# Tuning an antibody against a Hyphomicrobium carrier domain

The surface this antibody covers belongs to a carrier domain-containing protein from an unclassified Hyphomicrobium. It spans helices and loops, with a run of glutamates and aspartates beside a more hydrophobic area of leucine, methionine and phenylalanine.

Target sequence: MPNLATAETTSTAEASAVLASMEAFFAQSSPGALTEPFGAQTALLSSGLLDSLSMLQLTTHLSDTFGIEFEDDDFTMENFATAGQIADLVAAKLTRSG

The starting binder, an antibody Fv: VH: QVQLQQSGPELVRPGASVKMSCKASGYTFTSGSIHWVKQRPGQALEWIGMIRPGNGGTTLNQKFRGKATLNVDKSSNTAYMQLSSLTSEDSAVYYCARLTQRHSYWGQGTTLTVSS VL: DIQMTQSPASLSASVGETVTITCRASENIFNLLTWYQQKQGKSPQLLVYNAASLAEGVPSRFSGSGSGTQFSLKINSLQPEDFGGYFCQHRMTKQKTFGGGTKLEVK

Residues are numbered sequentially along each chain, without an antibody numbering scheme. All structures and outcomes here are model predictions, untested by experiment. Each step mutates the parent sequence, meaning the best design so far, and is compared with it.

## Step 1: Heavy-chain Q101→T

Problem: Does heavy-chain Q101→T, in CDR-H3, impair binding?

Solution: Yes, predicted binding is impaired. The glutamine hydrogen-bonds to target T59, rests against target F75 and pairs its backbone with that of target F70. Threonine may be too short to do the same, though the variant cannot be placed reliably enough to tell. The glutamine stays.

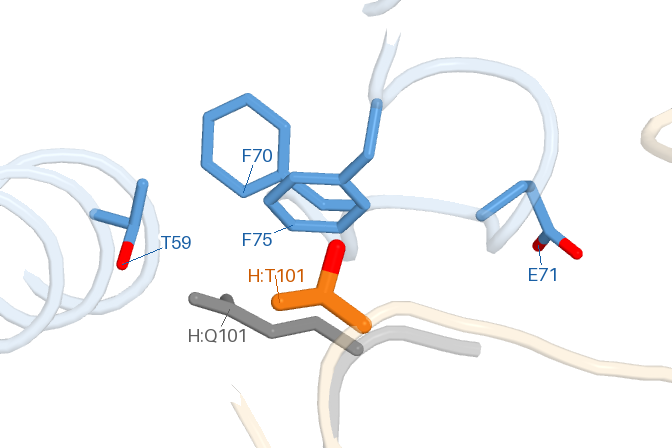
Heavy-chain Q101→T laid onto the parent's pose, with the old side chain gray, the new one orange and target T59, F70, E71 and F75 blue. These views use one predicted model apiece and draw its polar contacts as dashes; the description keeps to bonds found in a majority of the models.

## Step 2: Light-chain N31→D

Problem: Is light-chain N31→D, in CDR-L1, better, worse or a tie?

Solution: Better, by a large predicted margin. Asparagine hydrogen-bonds to the backbone of target S52 and lies against target S52 and M55. Aspartate only grazes target S52 and L56, while heavy-chain H35 gains contact with target D72. These contacts do not explain so large a gain. The mutation joins the parent sequence.

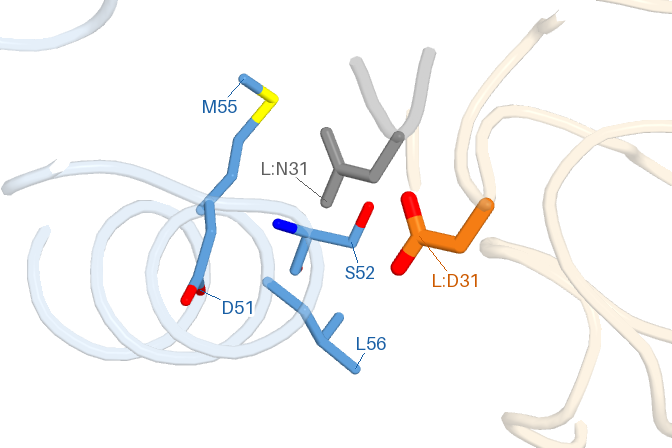
Light-chain N31→D beside target D51, S52, M55 and L56.

## Step 3: Heavy-chain G32→W / light-chain F30→L

Problem: What's the verdict on this pair, in CDR-H1 and CDR-L1?

Solution: Unfavourable, with much weaker predicted binding. In the parent, the glycine skims target E71 and D73, and the phenylalanine skims target S52. The variant has no dependable pose. Tryptophan may not fit where glycine sits, but neither mutation is tested alone. Both are dropped.

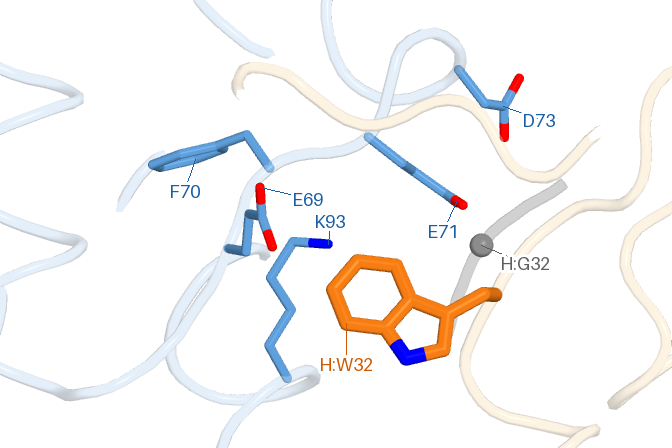
Heavy-chain G32→W near target E69, F70, E71 and D73.

## Step 4: Light-chain F30→I

Problem: If the budget only covers variants that improve binding, does light-chain F30→I qualify?

Solution: It doesn't; predicted binding is about flat. Isoleucine sits more closely against target S52, and the heavy chain adds contacts with target S63, E69 and D73. However, heavy-chain H35 loses target D72, heavy-chain M50 loses target D73, and heavy-chain R52 loses its salt bridge to that same aspartate. Gains and losses may cancel. The parent sequence stands.

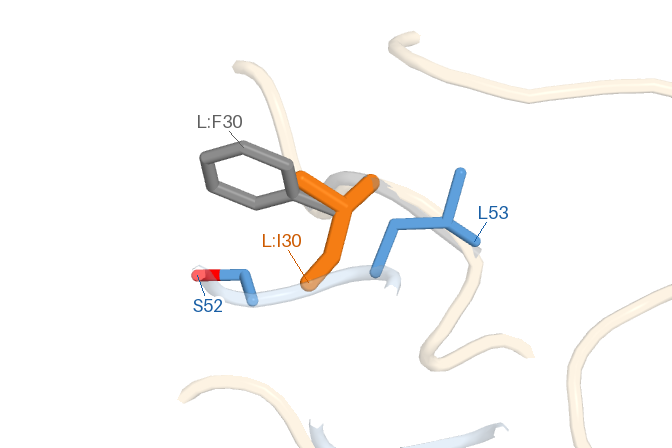
Light-chain F30→I near target S52 and L53, with the old binder laid onto the new pose.

## Step 5: Heavy-chain S31→Y/Q101→Y / light-chain M92→E

Problem: Do these mutations make the antibody a better binder?

Solution: No, the model predicts a worse one. Heavy-chain position 31, in CDR-H1, trades a hydrogen bond with target E71 for contact with target R96. Heavy-chain Y101 preserves the hydrogen bonds to target T59 and F70, and light-chain position 92, in CDR-L3, remains loosely engaged. Heavy-chain H35 loses target D72. Adding glutamate near an acidic surface could be costly, but no culprit is isolated. None is kept.

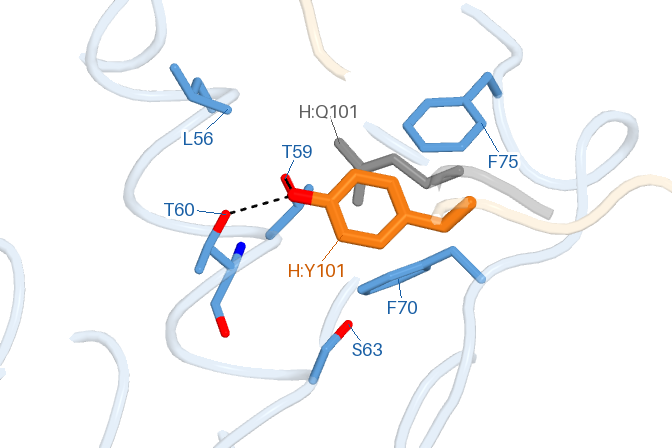
Heavy-chain Q101→Y among target L56, T59, F70 and F75.

## Step 6: Heavy-chain Y105→R / light-chain Y49→F/M92→L

Problem: Is the binder improved by this combination?

Solution: It appears not; modelled binding worsens. Heavy-chain Y105, in CDR-H3, hydrogen-bonds to target E69, whereas arginine finds no lasting partner despite its complementary charge. Light-chain framework position 49 loosens against target L56, and light-chain L92 only brushes target F75. Heavy-chain H35 and light-chain K96 also lose packing against target D72. These losses plausibly add up, and the parent sequence stays.

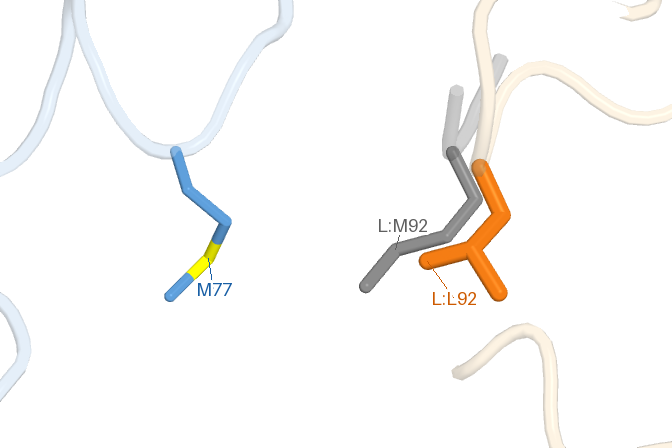
Light-chain M92→L beside target M77.

## Step 7: Heavy-chain T30→S/L99→M/R102→W

Problem: Do these CDR-H1 and CDR-H3 mutations impair binding?

Solution: Yes, computed binding is impaired. Heavy-chain position 30 still grazes target R96, and heavy-chain M99 keeps the backbone hydrogen bond to target D72. Tryptophan gains contacts with target S63 and E69 but gives up arginine's salt bridge to target D64. That lost charge pair is a possible cause. The set is discarded.

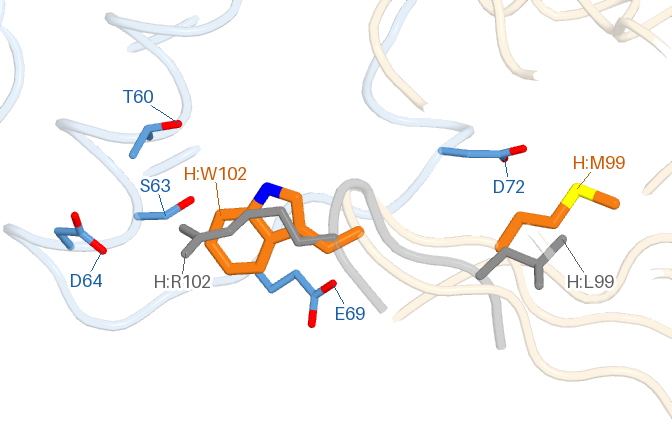
Heavy-chain R102→W/L99→M with target S63, D64, E69 and D72.

## Step 8: Heavy-chain S33→R

Problem: Which tag fits heavy-chain S33→R, in CDR-H1: better, worse or tie?

Solution: A predicted tie. Serine hydrogen-bonds to target D73. Arginine forms salt bridges with target D73 and D74, plus a backbone hydrogen bond to target E71. The cost of immobilising a long, charged side chain and stripping away its water may offset those gains. Serine stays.

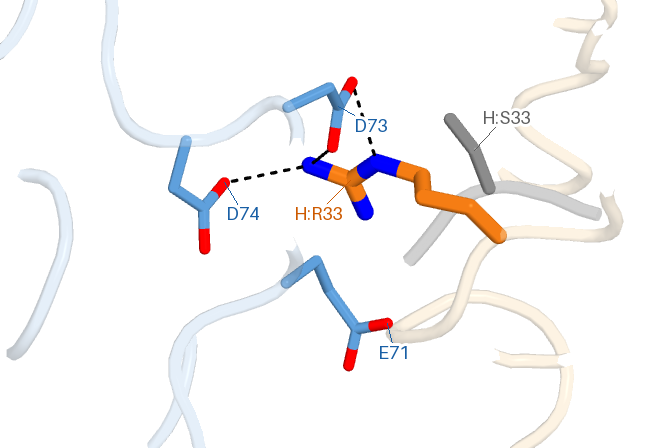
Heavy-chain S33→R near target E71, D73 and D74.

## Step 9: Light-chain D31→T

Problem: With a budget for improvements only, does light-chain D31→T qualify?

Solution: It doesn't; predicted binding drops sharply. Threonine lies closer against target S52 than aspartate does, yet heavy-chain H35 and light-chain K96 lose packing against target D72. Since both asparagine and threonine fare far worse, the negative charge may matter, although no direct contact shows why. Aspartate stays.

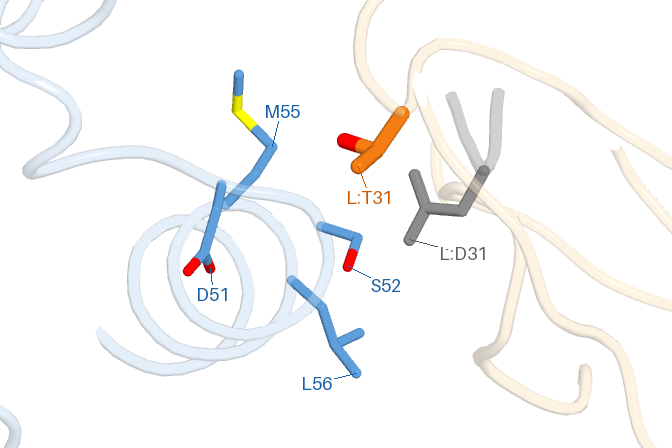
Light-chain D31→T beside target D51, S52, M55 and L56.

## Step 10: Heavy-chain T100→K/R102→H

Problem: Does this CDR-H3 pair make a better binder?

Solution: No, a far worse one in the prediction. The mutations replace a threonine that hydrogen-bonds to target E69 and an arginine that pairs with target D64. Either loss could matter, but the variant's placement is too uncertain to read new contacts. Neither is kept.

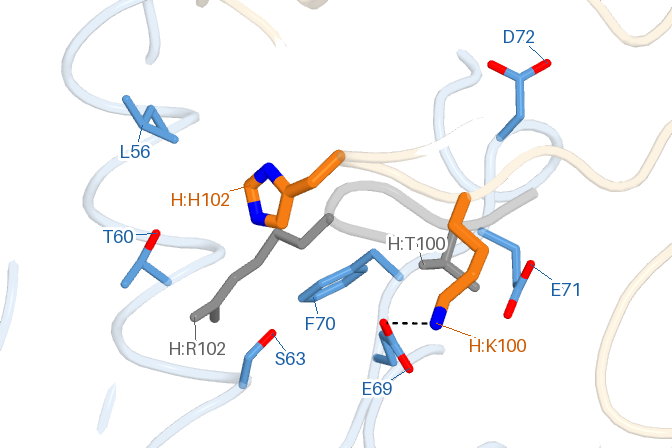
Heavy-chain T100→K/R102→H near target S63, E69, E71 and D72.

## Step 11: Heavy-chain R98→I/L99→K / light-chain S53→R

Problem: Is the binder improved by these CDR-H3 and CDR-L2 mutations?

Solution: It appears so; predicted binding rises. Heavy-chain K99 keeps leucine's backbone hydrogen bond and packing with target D72 and adds a salt bridge to it. Heavy-chain I98 loses the salt bridge to target E71, while light-chain R53, like serine, only skims target L56.

Elsewhere, heavy-chain S33 gains a backbone hydrogen bond to target E71, light-chain F30 meets target M55, and light-chain Y49 eases off target L56. Lysine suits the acidic patch, but its contribution is not isolated. All three mutations enter the parent sequence.

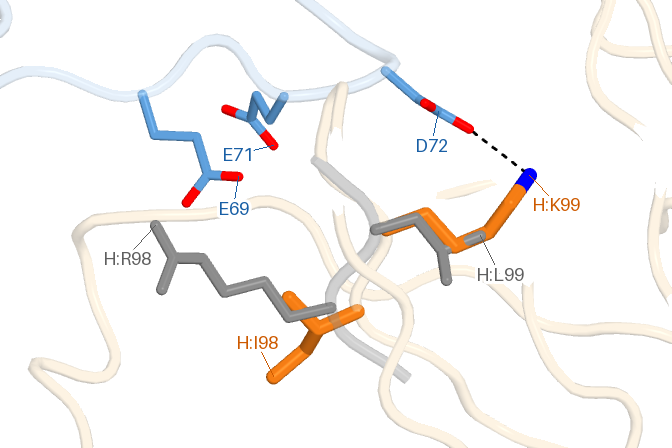
Heavy-chain L99→K/R98→I with target E69, E71 and D72.

## Step 12: Light-chain Y49→T

Problem: Does the framework mutation light-chain Y49→T impair binding?

Solution: Yes, predicted binding is severely impaired. Tyrosine now makes only glancing contact with target L56, yet the threonine variant yields no trustworthy pose. The ring may support the neighbouring loops, a role that target contacts would not reveal. Tyrosine stays.

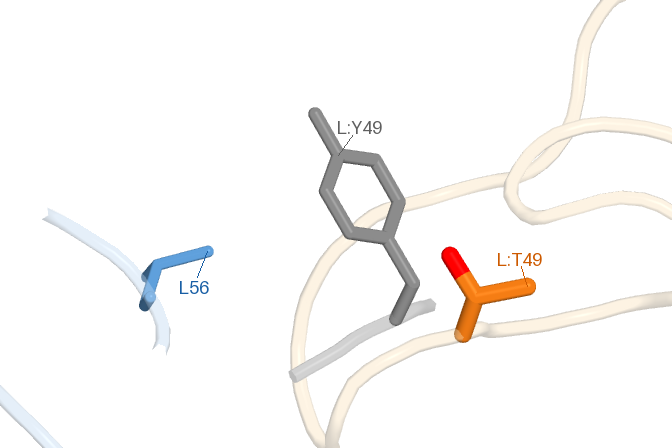
Light-chain Y49→T beside target L56.

## Step 13: Heavy-chain T30→K/S31→G / light-chain N50→E

Problem: Is this CDR-H1 and CDR-L2 variant better, worse or a tie?

Solution: Worse, by a wide predicted margin. Both heavy-chain positions touch the target only lightly, before and after. Light-chain E50 rests on target L56 as asparagine does, and light-chain R53 joins it, but heavy-chain S33 loses its hydrogen bond to target D73. Glycine may loosen CDR-H1, or glutamate may be unwelcome against a leucine. The parent sequence stands.

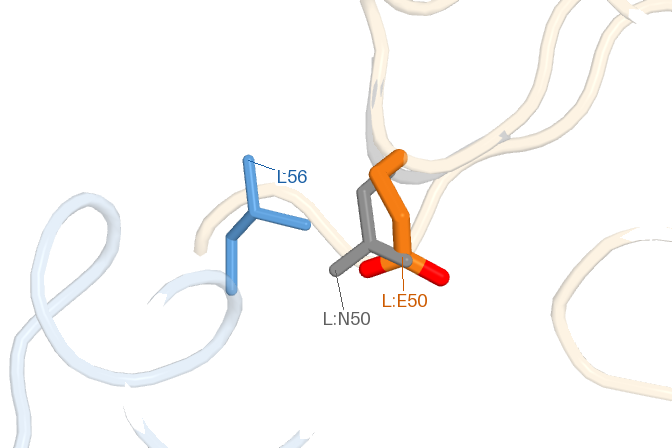
Light-chain N50→E beside target L56.

## Step 14: Light-chain N50→F

Problem: What's the verdict on light-chain N50→F?

Solution: Unfavourable, with weaker modelled binding. Phenylalanine keeps the contact with target L56 and reaches target F75, while light-chain R53 also settles against target L56. The added contacts do not explain the decline, a reminder that more touching need not help. Asparagine stays.

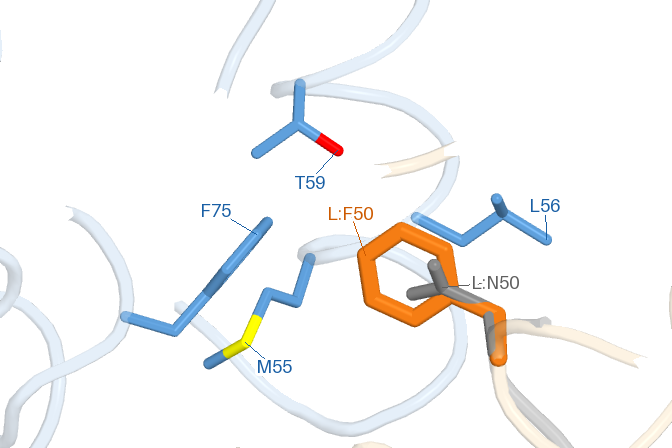
Light-chain N50→F among target M55, L56, T59 and F75.

## Step 15: Heavy-chain I98→R / light-chain F30→I

Problem: If only improved binding earns a place in the budget, does this pair qualify?

Solution: It qualifies; predicted binding goes up. Restoring heavy-chain R98 restores the salt bridge to target E71. Light-chain I30 gives up target L45 but keeps target D51, S52 and M55, and light-chain D31 gains contact with that methionine. In exchange, heavy-chain K99 loses its salt bridge to target D72, and heavy-chain S33 its backbone bond to target E71.

The neutral result for light-chain F30→I in step 4 hints at a role for the arginine, but that was a different parent. Both mutations are carried forward.

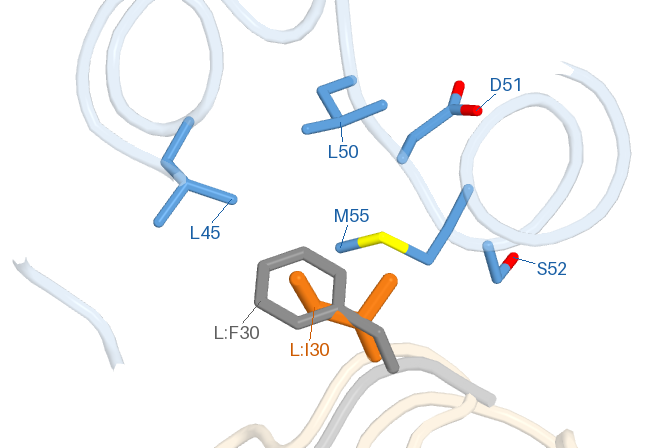
Light-chain F30→I with target L45, D51, S52 and M55.

## Step 16: Heavy-chain S31→E/R98→T

Problem: Does this pair make the antibody a better binder?

Solution: No, it is expected to be a worse one. Glutamate sits closer to target R96 than serine does, and heavy-chain S33 regains its backbone bond to target E71. Threonine, however, has no stable target contact, so the salt bridge to target E71 disappears. Losing positive charge while adding negative charge may suit this acidic site poorly. Neither is kept.

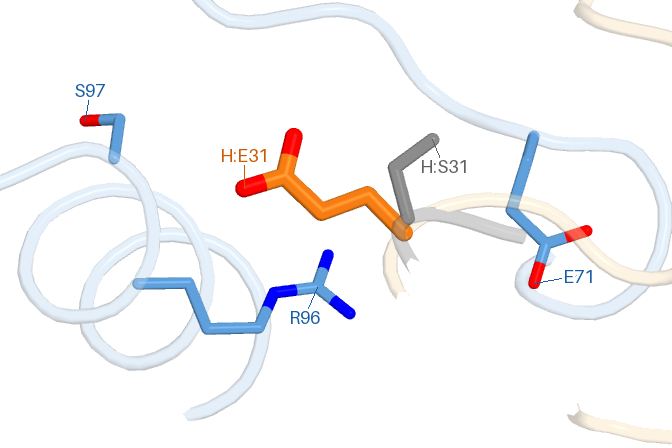
Heavy-chain S31→E near target E71, R96 and S97.

## Step 17: Heavy-chain Q101→R/H103→S

Problem: Is the binder improved by this CDR-H3 pair?

Solution: It appears not; computed binding worsens greatly. The parent's glutamine engages target T59, F70 and F75, whereas its histidine only brushes target E69. That makes the glutamine replacement the likelier cause, although the mutations come together and leave no reliable pose to inspect. Both are dropped.

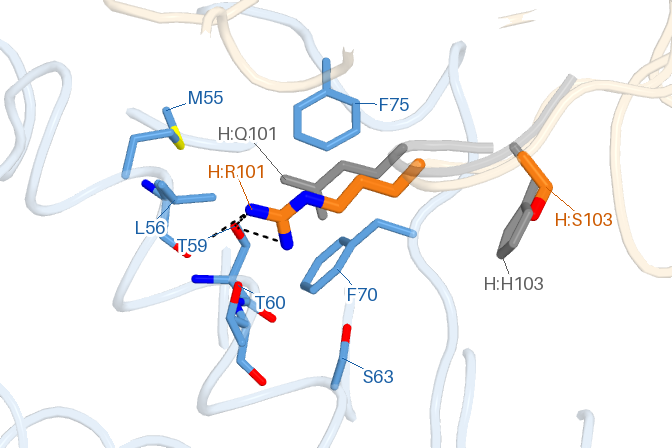
Heavy-chain Q101→R/H103→S near target L56, T59, F70 and F75.

## Step 18: Heavy-chain S31→F

Problem: Does heavy-chain S31→F impair binding?

Solution: No; predicted binding is about the same. Serine lightly touches target E71 and R96, while phenylalanine lies against that arginine and adds a backbone hydrogen bond to it. These contacts may be too peripheral to add much. The parent sequence is retained.

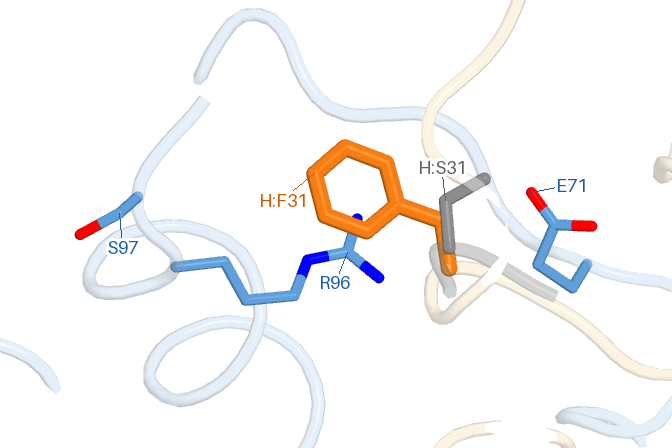
Heavy-chain S31→F near target E71, R96 and S97.

## What this target wants from a binder

The best design overall: VH: QVQLQQSGPELVRPGASVKMSCKASGYTFTSGSIHWVKQRPGQALEWIGMIRPGNGGTTLNQKFRGKATLNVDKSSNTAYMQLSSLTSEDSAVYYCARKTQRHSYWGQGTTLTVSS VL: DIQMTQSPASLSASVGETVTITCRASENIIDLLTWYQQKQGKSPQLLVYNAARLAEGVPSRFSGSGSGTQFSLKINSLQPEDFGGYFCQHRMTKQKTFGGGTKLEVK

It carries heavy-chain L99→K and light-chain F30→I/N31→D/S53→R, and is predicted to bind far better than the start. Only light-chain N31→D shows a gain as a single mutation.

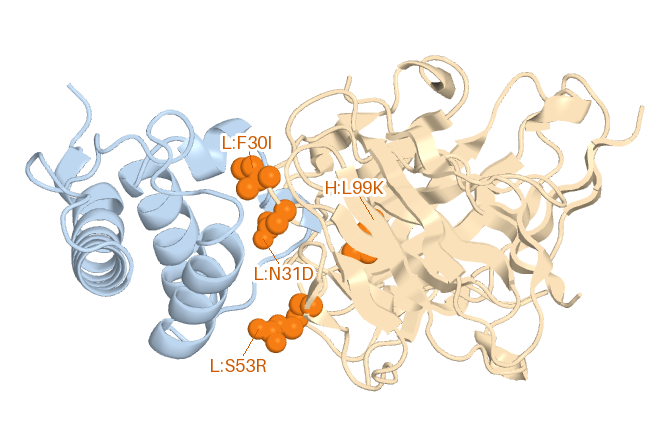
The final complex, with the target pale blue, the binder pale orange and side chains that differ from the start as orange spheres.

Along the acidic stretch, the predictions favour well-placed positive charges and hydrogen-bond donors. Heavy-chain R98 pairs with target E71, heavy-chain R52 with target D73, and light-chain R91 and K96 with target D72. The small hydroxyl side chains of heavy-chain T100 and S33 engage target E69 and D73. Heavy-chain K99 and Q101 bond backbone to backbone with target D72 and F70, and the glutamine also reaches target T59.

Across the more hydrophobic area, the preferred design uses nonpolar side chains: light-chain I30 and L32 against target M55, and light-chain M92 against target M77. Nearby, the predictions favour aspartate at light-chain 31, tyrosine at light-chain 49 and the compact, neutral asparagine at light-chain 50.

They argue against replacing heavy-chain Q101, shrinking light-chain Y49, neutralising light-chain D31 or putting a bulky ring at light-chain 50. Extra contacts alone are a poor guide, since even new salt bridges from heavy-chain position 33 leave predicted binding about where it was.